Q: A cysteine sits among the strands where this minibinder meets its target, a SPOCS domain-containing protein from Eubacteriales. These are the starting sequences.

Target: MGTKVYDLIAYSGLADTLPDYSLRTNPTFKEINVDEMLQIPEQKPDIEQIIRVIAKANILCTKIIETPVSVDATTGERVETEAVDGTILTGYKVGVLGKIDQKIEYVADEETQSVHSAHFSIPFCAHIVLPLSFTPDQGVKVIPYIEDIYALQCDNRNIFKNVTILLDVLIGN

Binder: STARERALEELEEFFREKHGTQQTAEEAAEMFTEEQAEKFIEGFKKIRNSEGAVEKMIELLAELLN

In silico complex, binder last:
Amino acid sequence: MGTKVYDLIAYSGLADTLPDYSLRTNPTFKEINVDEMLQIPEQKPDIEQIIRVIAKANILCTKIIETPVSVDATTGERVETEAVDGTILTGYKVGVLGKIDQKIEYVADEETQSVHSAHFSIPFCAHIVLPLSFTPDQGVKVIPYIEDIYALQCDNRNIFKNVTILLDVLIGN
Amino acid sequence: STARERALEELEEFFREKHGTQQTAEEAAEMFTEEQAEKFIEGFKKIRNSEGAVEKMIELLAELLN
């Protein structure tokens, strides 16, 4: 599990290594940002100093989704199709549901300066275009890699947090 | 409106005040069939104003999409 320290906060849960896409044929992946505003639960004390943020991403399910696609009239094969938003479509994408489980450790704003923790979960979703060579009988596996974690204490009870995740798609058989 | 559109509206309203992004709401709603969206709307009514609503919503999403 990768770690970093920035501005007195220790971050844990970073991926130790990332996929090397220069070595893969038809790399399929998507990078997403998951932002949230976290509030310390009412029964816990105010924050003096965040000291550690731990995050773990898990994939909960995946689903193959058909997308519009052009077909070559002569060969019958799918041809890349540009969507209105500029996305290149191929006929299929994988829909991904995941979650980030998080732990915030902090020094409380109280005389004892005791250490407290709070736990949070947040869902994330992504849609990732699959290559033209994909057929629905192939298996798909999605592996999340946390690239970066950042937390900013906004006030004594509120934290802005950003997690950057690389979603690597492995297509089998 | 379709059930998928109504499910999206529920997710967007929930995330406006709480946690998560509008993009997550849109992408989750697109994964539903109409039947799954109807089940989401029904199940979410029971949990949206309860303690631990985000965690319960994640469990509901995973159950319906599994």
């Amino acid at each position: 599990m990768g770690t970093k320290v920035y501005d007195l906060i220790a971050y844990s849960g970073l991926a130790d290594t990332l996929p090397d896409y220069s070595l893969r044929t038809n790399p399929t992946f998507k990078e997403i940002n998951v932002d949230e505003m976290l509030q310390i639960p009412e029964q816990k004390p105010d924050i003096e100093q965040i000291i550690r943020v731990i995050a773990k991403a898990n994939i909960l399910c995946t689903k193959i989704i058909e997308t519009p696609v052009s077909v070559d009239a002569t060969t019958g094969e799918r041809v890349e199709t540009e969507a209105v938003d500029g996305t290149i479509l191929t006929g299929y994408k994988v829909g991904v549901l995941g979650k980030i489980d998080q732990k915030i450790e902090y020094v409380a704003d109280e005389e004892t300066q005791s250490v407290h923790s709070a736990h949070f979960s947040i869902p994330f979703c992504a849609h990732i275009v699959l290559p033209l060579s994909f057929t629905p009988d192939q298996g798909v596996k999605v592996i999340p890699y946390i690239e970066d974690i950042y937390a900013l204490q906004c006030d004594n009870r509120n934290i802005f947090k950003n997690v950057t995740i690389l979603l690597d798609v492995l297509i089998g058989n | 409106s379709t059930a998928r559109e109504r499910a999206l509206e529920e997710l967007e309203e929930f995330f406006r005040e709480k946690h998560g992004t509008q993009q997550t709401a849109e992408e989750a709603a697109e994964m539903f069939t109409e039947e799954q969206a109807e089940k989401f709307i029904e199940g979410f009514k029971k949990i949206r104003n309860s303690e631990g609503a985000v965690e319960k919503m994640i469990e509901l999403l995973a159950e319906l999409l599994n």

What surrounds that cysteine?

A: It is the target's C125, close to P123 and H127, with L97 and K63 on other strands. The binder approaches mainly with helices 1, 2 and 4. Every structure here, and every verdict on whether binding rises, falls or holds, is computed rather than measured.

Q: Is A28L, in the binder's helix 2, an upgrade?

A: Yes, a predicted upgrade. Alanine only grazes the target's C125, whereas leucine rests against it. The larger nonpolar side chain probably fills space beside the sulfur, outweighing a hydrogen bond lost between the binder's H19 and the target's M37 backbone. This variant becomes the incumbent, the design to beat.

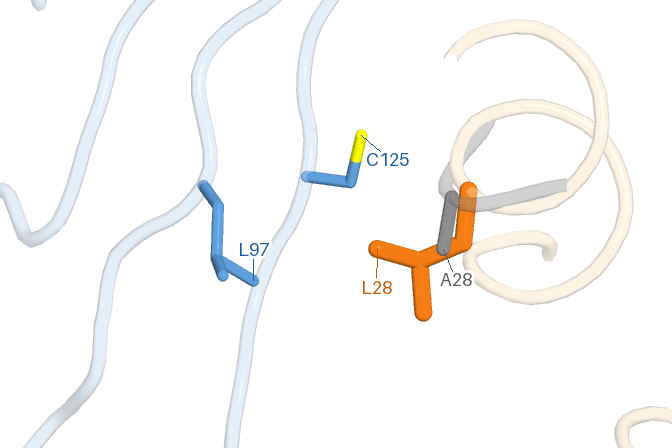
A28L beside the target's L97 and C125, with the old side chain gray, the new one orange and target residues blue. Only one of the repeated predictions is pictured each time, with dashes for its possible hydrogen bonds; a bond that most other predictions lack is treated as absent in the text.

Q: Does affinity improve with K18Q in helix 1 and L61P in helix 4?

A: No, predicted affinity drops sharply, and no reliable pose emerges. The binder's K18 has no lasting target contact, while its L61 lies against the target's L97. Proline lacks the amide hydrogen a helix needs, so L61P is the likelier culprit, though the two are not tested separately.

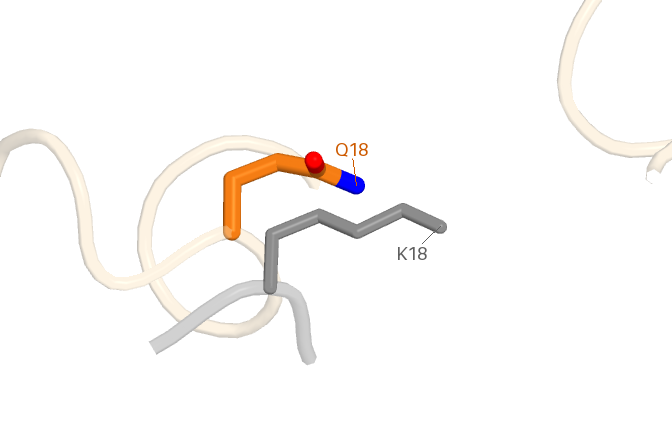
K18Q, with the variant laid onto the earlier pose and no target residue near enough to draw.

Q: Would E55K, in helix 4, bind more weakly than the incumbent, or more strongly?

A: More weakly, by prediction. Glutamate leans on the target's S121, and lysine finds no stable partner. Losing that touch or reversing the charge could be responsible.

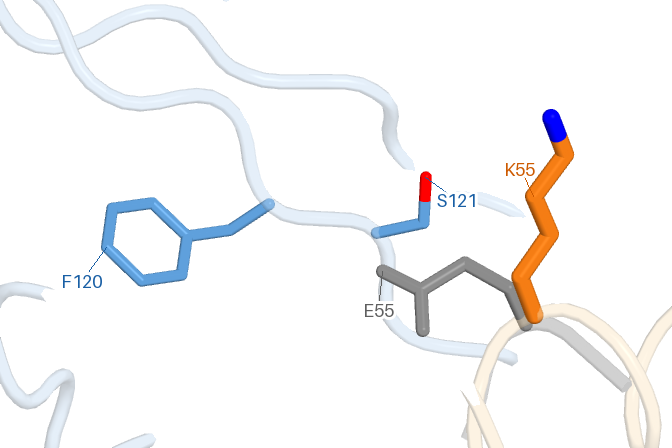
E55K near the target's F120 and S121.

Q: Statement: F32I, in the loop after helix 2, would impair recognition. True?

A: True, recognition is predicted to suffer. Both side chains merely brush the target's K63, but the binder's L61 loses its contact with the target's L97. The phenylalanine may help position helix 4 from within the binder.

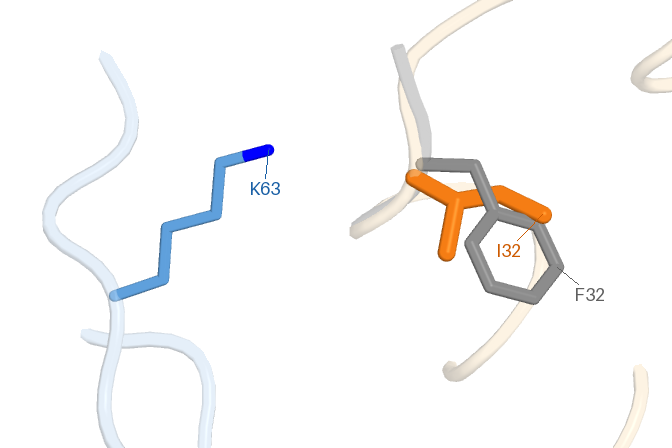
F32I near the target's K63.

Q: Is I58W, in helix 4, bad news for binding?

A: Yes, very bad news in the prediction. Isoleucine nestles against the target's K99, S121, I122 and P123, and with tryptophan the binder has no dependable placement. That closely fitted spot probably cannot take so large a side chain.

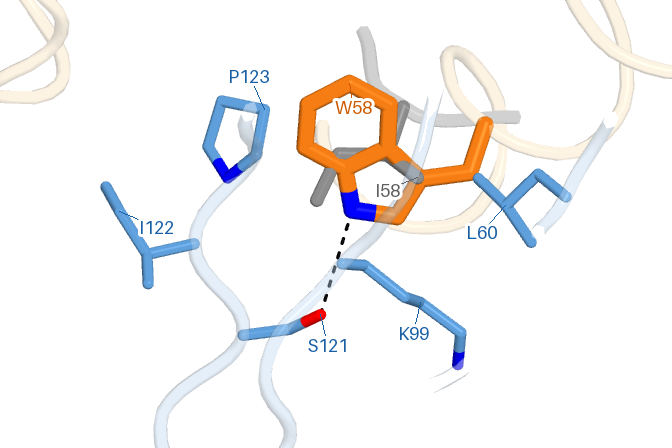
I58W among the target's L60, K99, S121, I122 and P123.

Q: Is L28P an upgrade?

A: No, a severe predicted downgrade. Leucine covers the target's C125, and the proline variant cannot be placed with confidence. Proline presumably both shortens the reach and distorts helix 2.

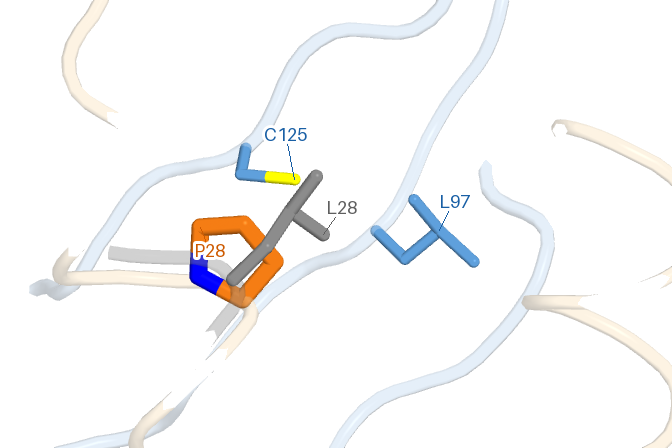
L28P beside the target's L97 and C125.

Q: Does pairing L28Y with I58R improve affinity?

A: No, predicted affinity plunges, leaving no trustworthy pose. The binder's contacts with C125 and with the patch around P123 both rest on these aliphatic residues. Tyrosine adds bulk, and arginine brings length and a positive charge near the target's K99. Either could be enough.

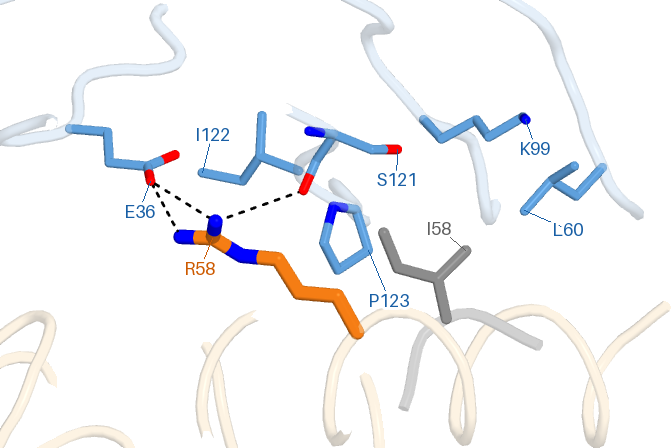
I58R among the target's E36, L60, K99, S121, I122 and P123.

Q: Would Q36D in helix 3, with L65M in helix 4, bind more weakly or more strongly?

A: Much more weakly, the prediction says. Aspartate forms a salt bridge with the target's K63, which glutamine only skims in the incumbent, and methionine meets the target's C61 as leucine does. However, the binder's L61 comes away from the target's L97. Neither replacement can be singled out, but a new salt bridge evidently guarantees nothing.

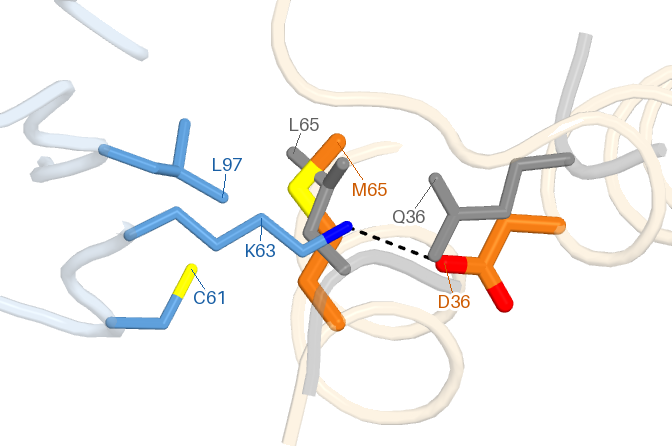
Q36D and L65M with the target's C61, K63 and L97.

Q: Statement: H19F, in helix 1, would impair recognition. True?

A: Not true; predicted recognition improves. Both residues make a backbone-to-backbone hydrogen bond with the target's M37, but phenylalanine also settles onto I122 and P123. That nonpolar surface likely suits it better than the polar histidine ring. The gain comes even though the binder's E30 loses its salt bridge to K93 and its E55 slips off S121. The incumbent now carries A28L and H19F.

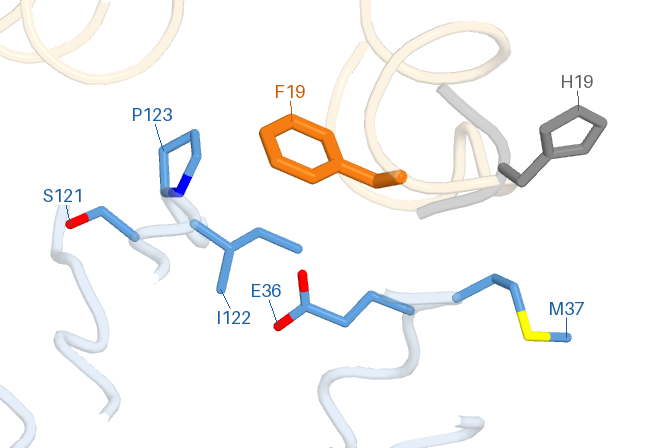
H19F with the target's E36, M37, S121, I122 and P123.

Q: Is Q23M, in the loop before helix 2, together with E27T in that helix, bad news?

A: Yes, the predicted loss is large. Glutamine donates a hydrogen bond to the target's N33 backbone, which methionine's side chain cannot do. Threonine keeps glutamate's contacts with C125 and H127, backbone hydrogen bond included, and adds A126. The binder's E30 gains a hydrogen bond to H127, while its M31 leaves C125. Losing the glutamine's anchor is a plausible cause, but it is not isolated.

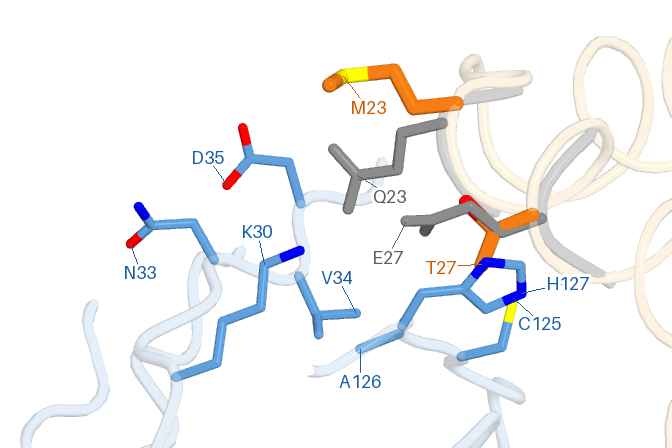
Q23M and E27T with the target's N33, V34, D35, C125, A126 and H127.

Q: Is F15P, in helix 1, an upgrade?

A: No, a major predicted downgrade. Phenylalanine lies on the target's P123, and proline has no consistent contact. The binder's F19 also loses I122 and its backbone bond to M37, suggesting a disturbed helix 1. A new touch between the binder's E27 and the target's A126 does not compensate.

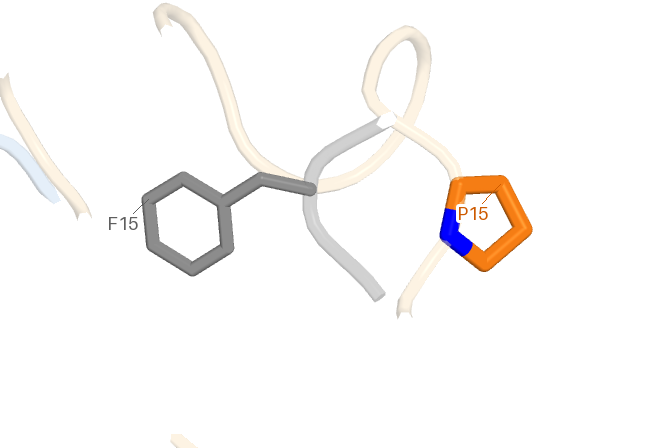
F15P, with the old binder laid onto the new pose and no target residue near enough to draw.

Q: Does affinity improve with the loop replacements T24G and N66Q?

A: Yes, predicted affinity improves. Threonine presses on the target's F124 and C125, whereas glycine scarcely reaches C125. At the binder's tail, glutamine gives up asparagine's faint contact with L60 and C61. Meanwhile the binder's Q23 gains a hydrogen bond to the target's D35 backbone. Glycine's flexibility may let the loop sit better, although the credit belongs to the pair. Both join the incumbent.

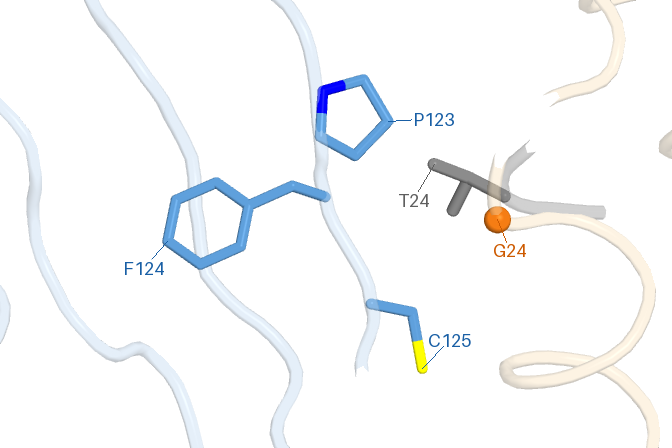
T24G beside the target's P123, F124 and C125.

Q: Would F19P bind more weakly than the incumbent, or more strongly?

A: Far more weakly, as modelled. Proline touches the target's M37 but loses the backbone bond to it, along with the ring's contacts on I122 and P123. The binder's Q23 lets go of N33 and D35, and its M31 leaves C125, although I58 picks up S121 and I122. Proline probably upsets the end of helix 1 and the following loop.

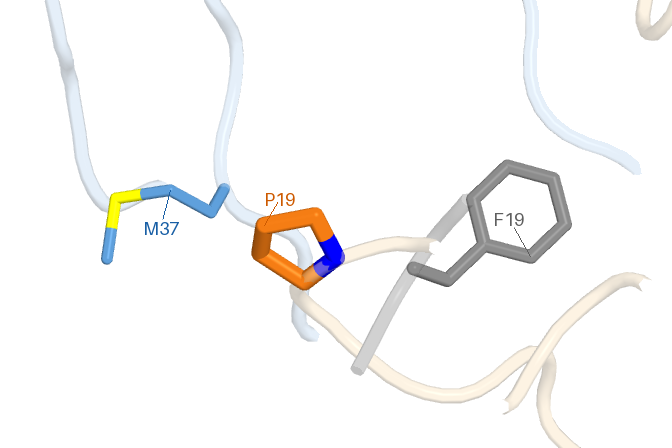
F19P beside the target's M37, with the old binder laid onto the new pose.

Q: Statement: E55T would impair recognition. True?

A: Not true; predicted recognition holds about steady, and the incumbent stays. By now the glutamate hardly reaches the target's S121, so little seems lost when threonine makes no regular contact.

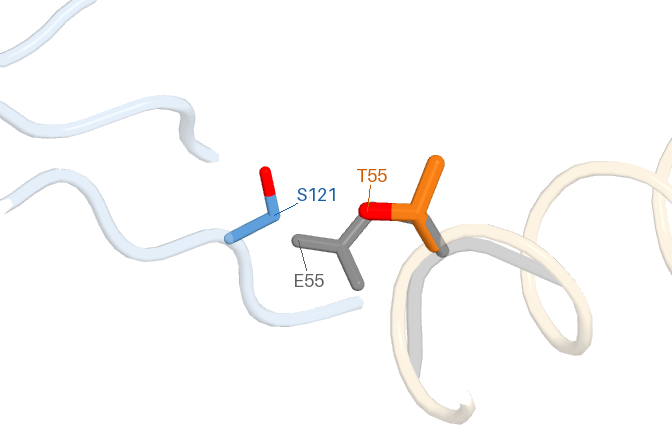
E55T near the target's S121.

Q: Is E55H bad news?

A: No, neither good nor bad in the prediction, so it is not adopted. Histidine also fails to engage S121. The setback with E55K may therefore reflect lysine's positive charge, or the firmer S121 contact in that earlier incumbent.

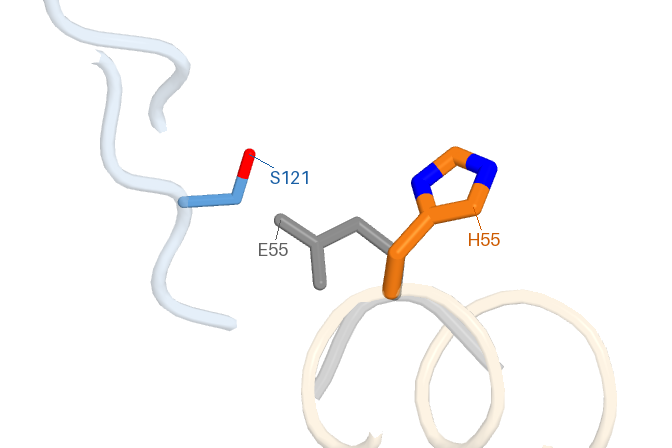
E55H near the target's S121.

Q: Is Q23L with E27S an upgrade?

A: No, a predicted downgrade. Leucine cannot reproduce glutamine's hydrogen bonds to the target's N33 and D35 backbone. Serine keeps C125 and the backbone bond to H127 but no longer lies against H127. The binder's F15, E30 and L65 also lose their hold on P123, H127 and C61, respectively. As with Q23M, a nonpolar residue at 23 accompanies a loss, but position 27 again changes too.

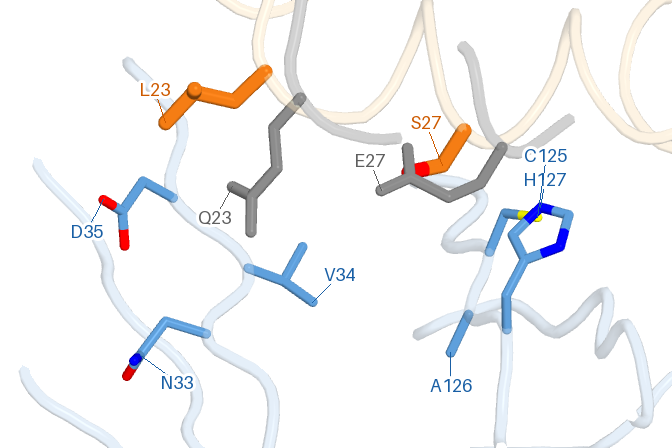
Q23L and E27S with the target's N33, V34, D35, C125, A126 and H127.

Q: Does F19I, with M31N in helix 2, improve affinity?

A: No, predicted affinity falls steeply, with no credible pose. In the incumbent, F19 covers the target's I122 and P123, while M31 spans G95, V96 and C125 and makes a backbone hydrogen bond to K63. Isoleucine lacks the flat ring, and asparagine is short and polar, so both patches may suffer, in unknown proportions.

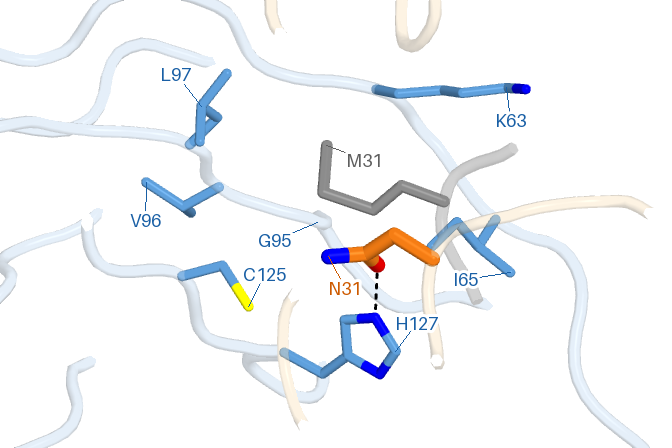
M31N among the target's K63, I65, G95, V96, L97, C125 and H127.

Q: Which design comes out best overall?

A: The one carrying H19F, T24G, A28L and N66Q. It is predicted to bind far better than the start, with a confidently modelled interface.

Its sequence: STARERALEELEEFFREKFGTQQGAEELAEMFTEEQAEKFIEGFKKIRNSEGAVEKMIELLAELLQ

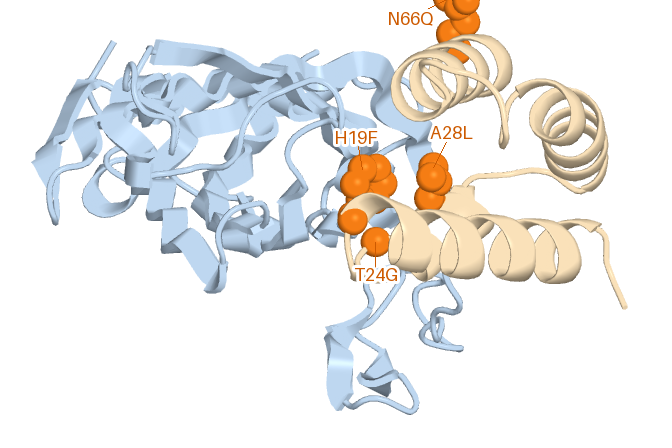
The final complex, with the target pale blue, the binder pale orange and side chains that differ from the start as orange spheres.

Q: What does this target want from a binder?

A: The predictions favor well-fitted nonpolar side chains around the target's P123 and C125. On the binder, that means phenylalanines at 15 and 19 and isoleucine at 58 against P123, with leucine at 28 and methionine at 31 against C125. M57 on P123, V54 on S121 and L65 on C61 extend the interface, though none is tested alone.

Around that core, they favor keeping Q23 for its hydrogen bonds to the target's N33 and D35 backbone, with glycine beside it at 24, a gain seen only alongside N66Q. The binder's E27 and E30 meet H127, and E30 pairs with K93 again in the final model. F32 is worth keeping despite its marginal contact, while position 55 tolerates threonine or histidine.

They disfavor proline in the contacting helices, tryptophan at 58, lysine at 55 and, on evidence from paired replacements only, charged or small polar residues in place of the nonpolar core.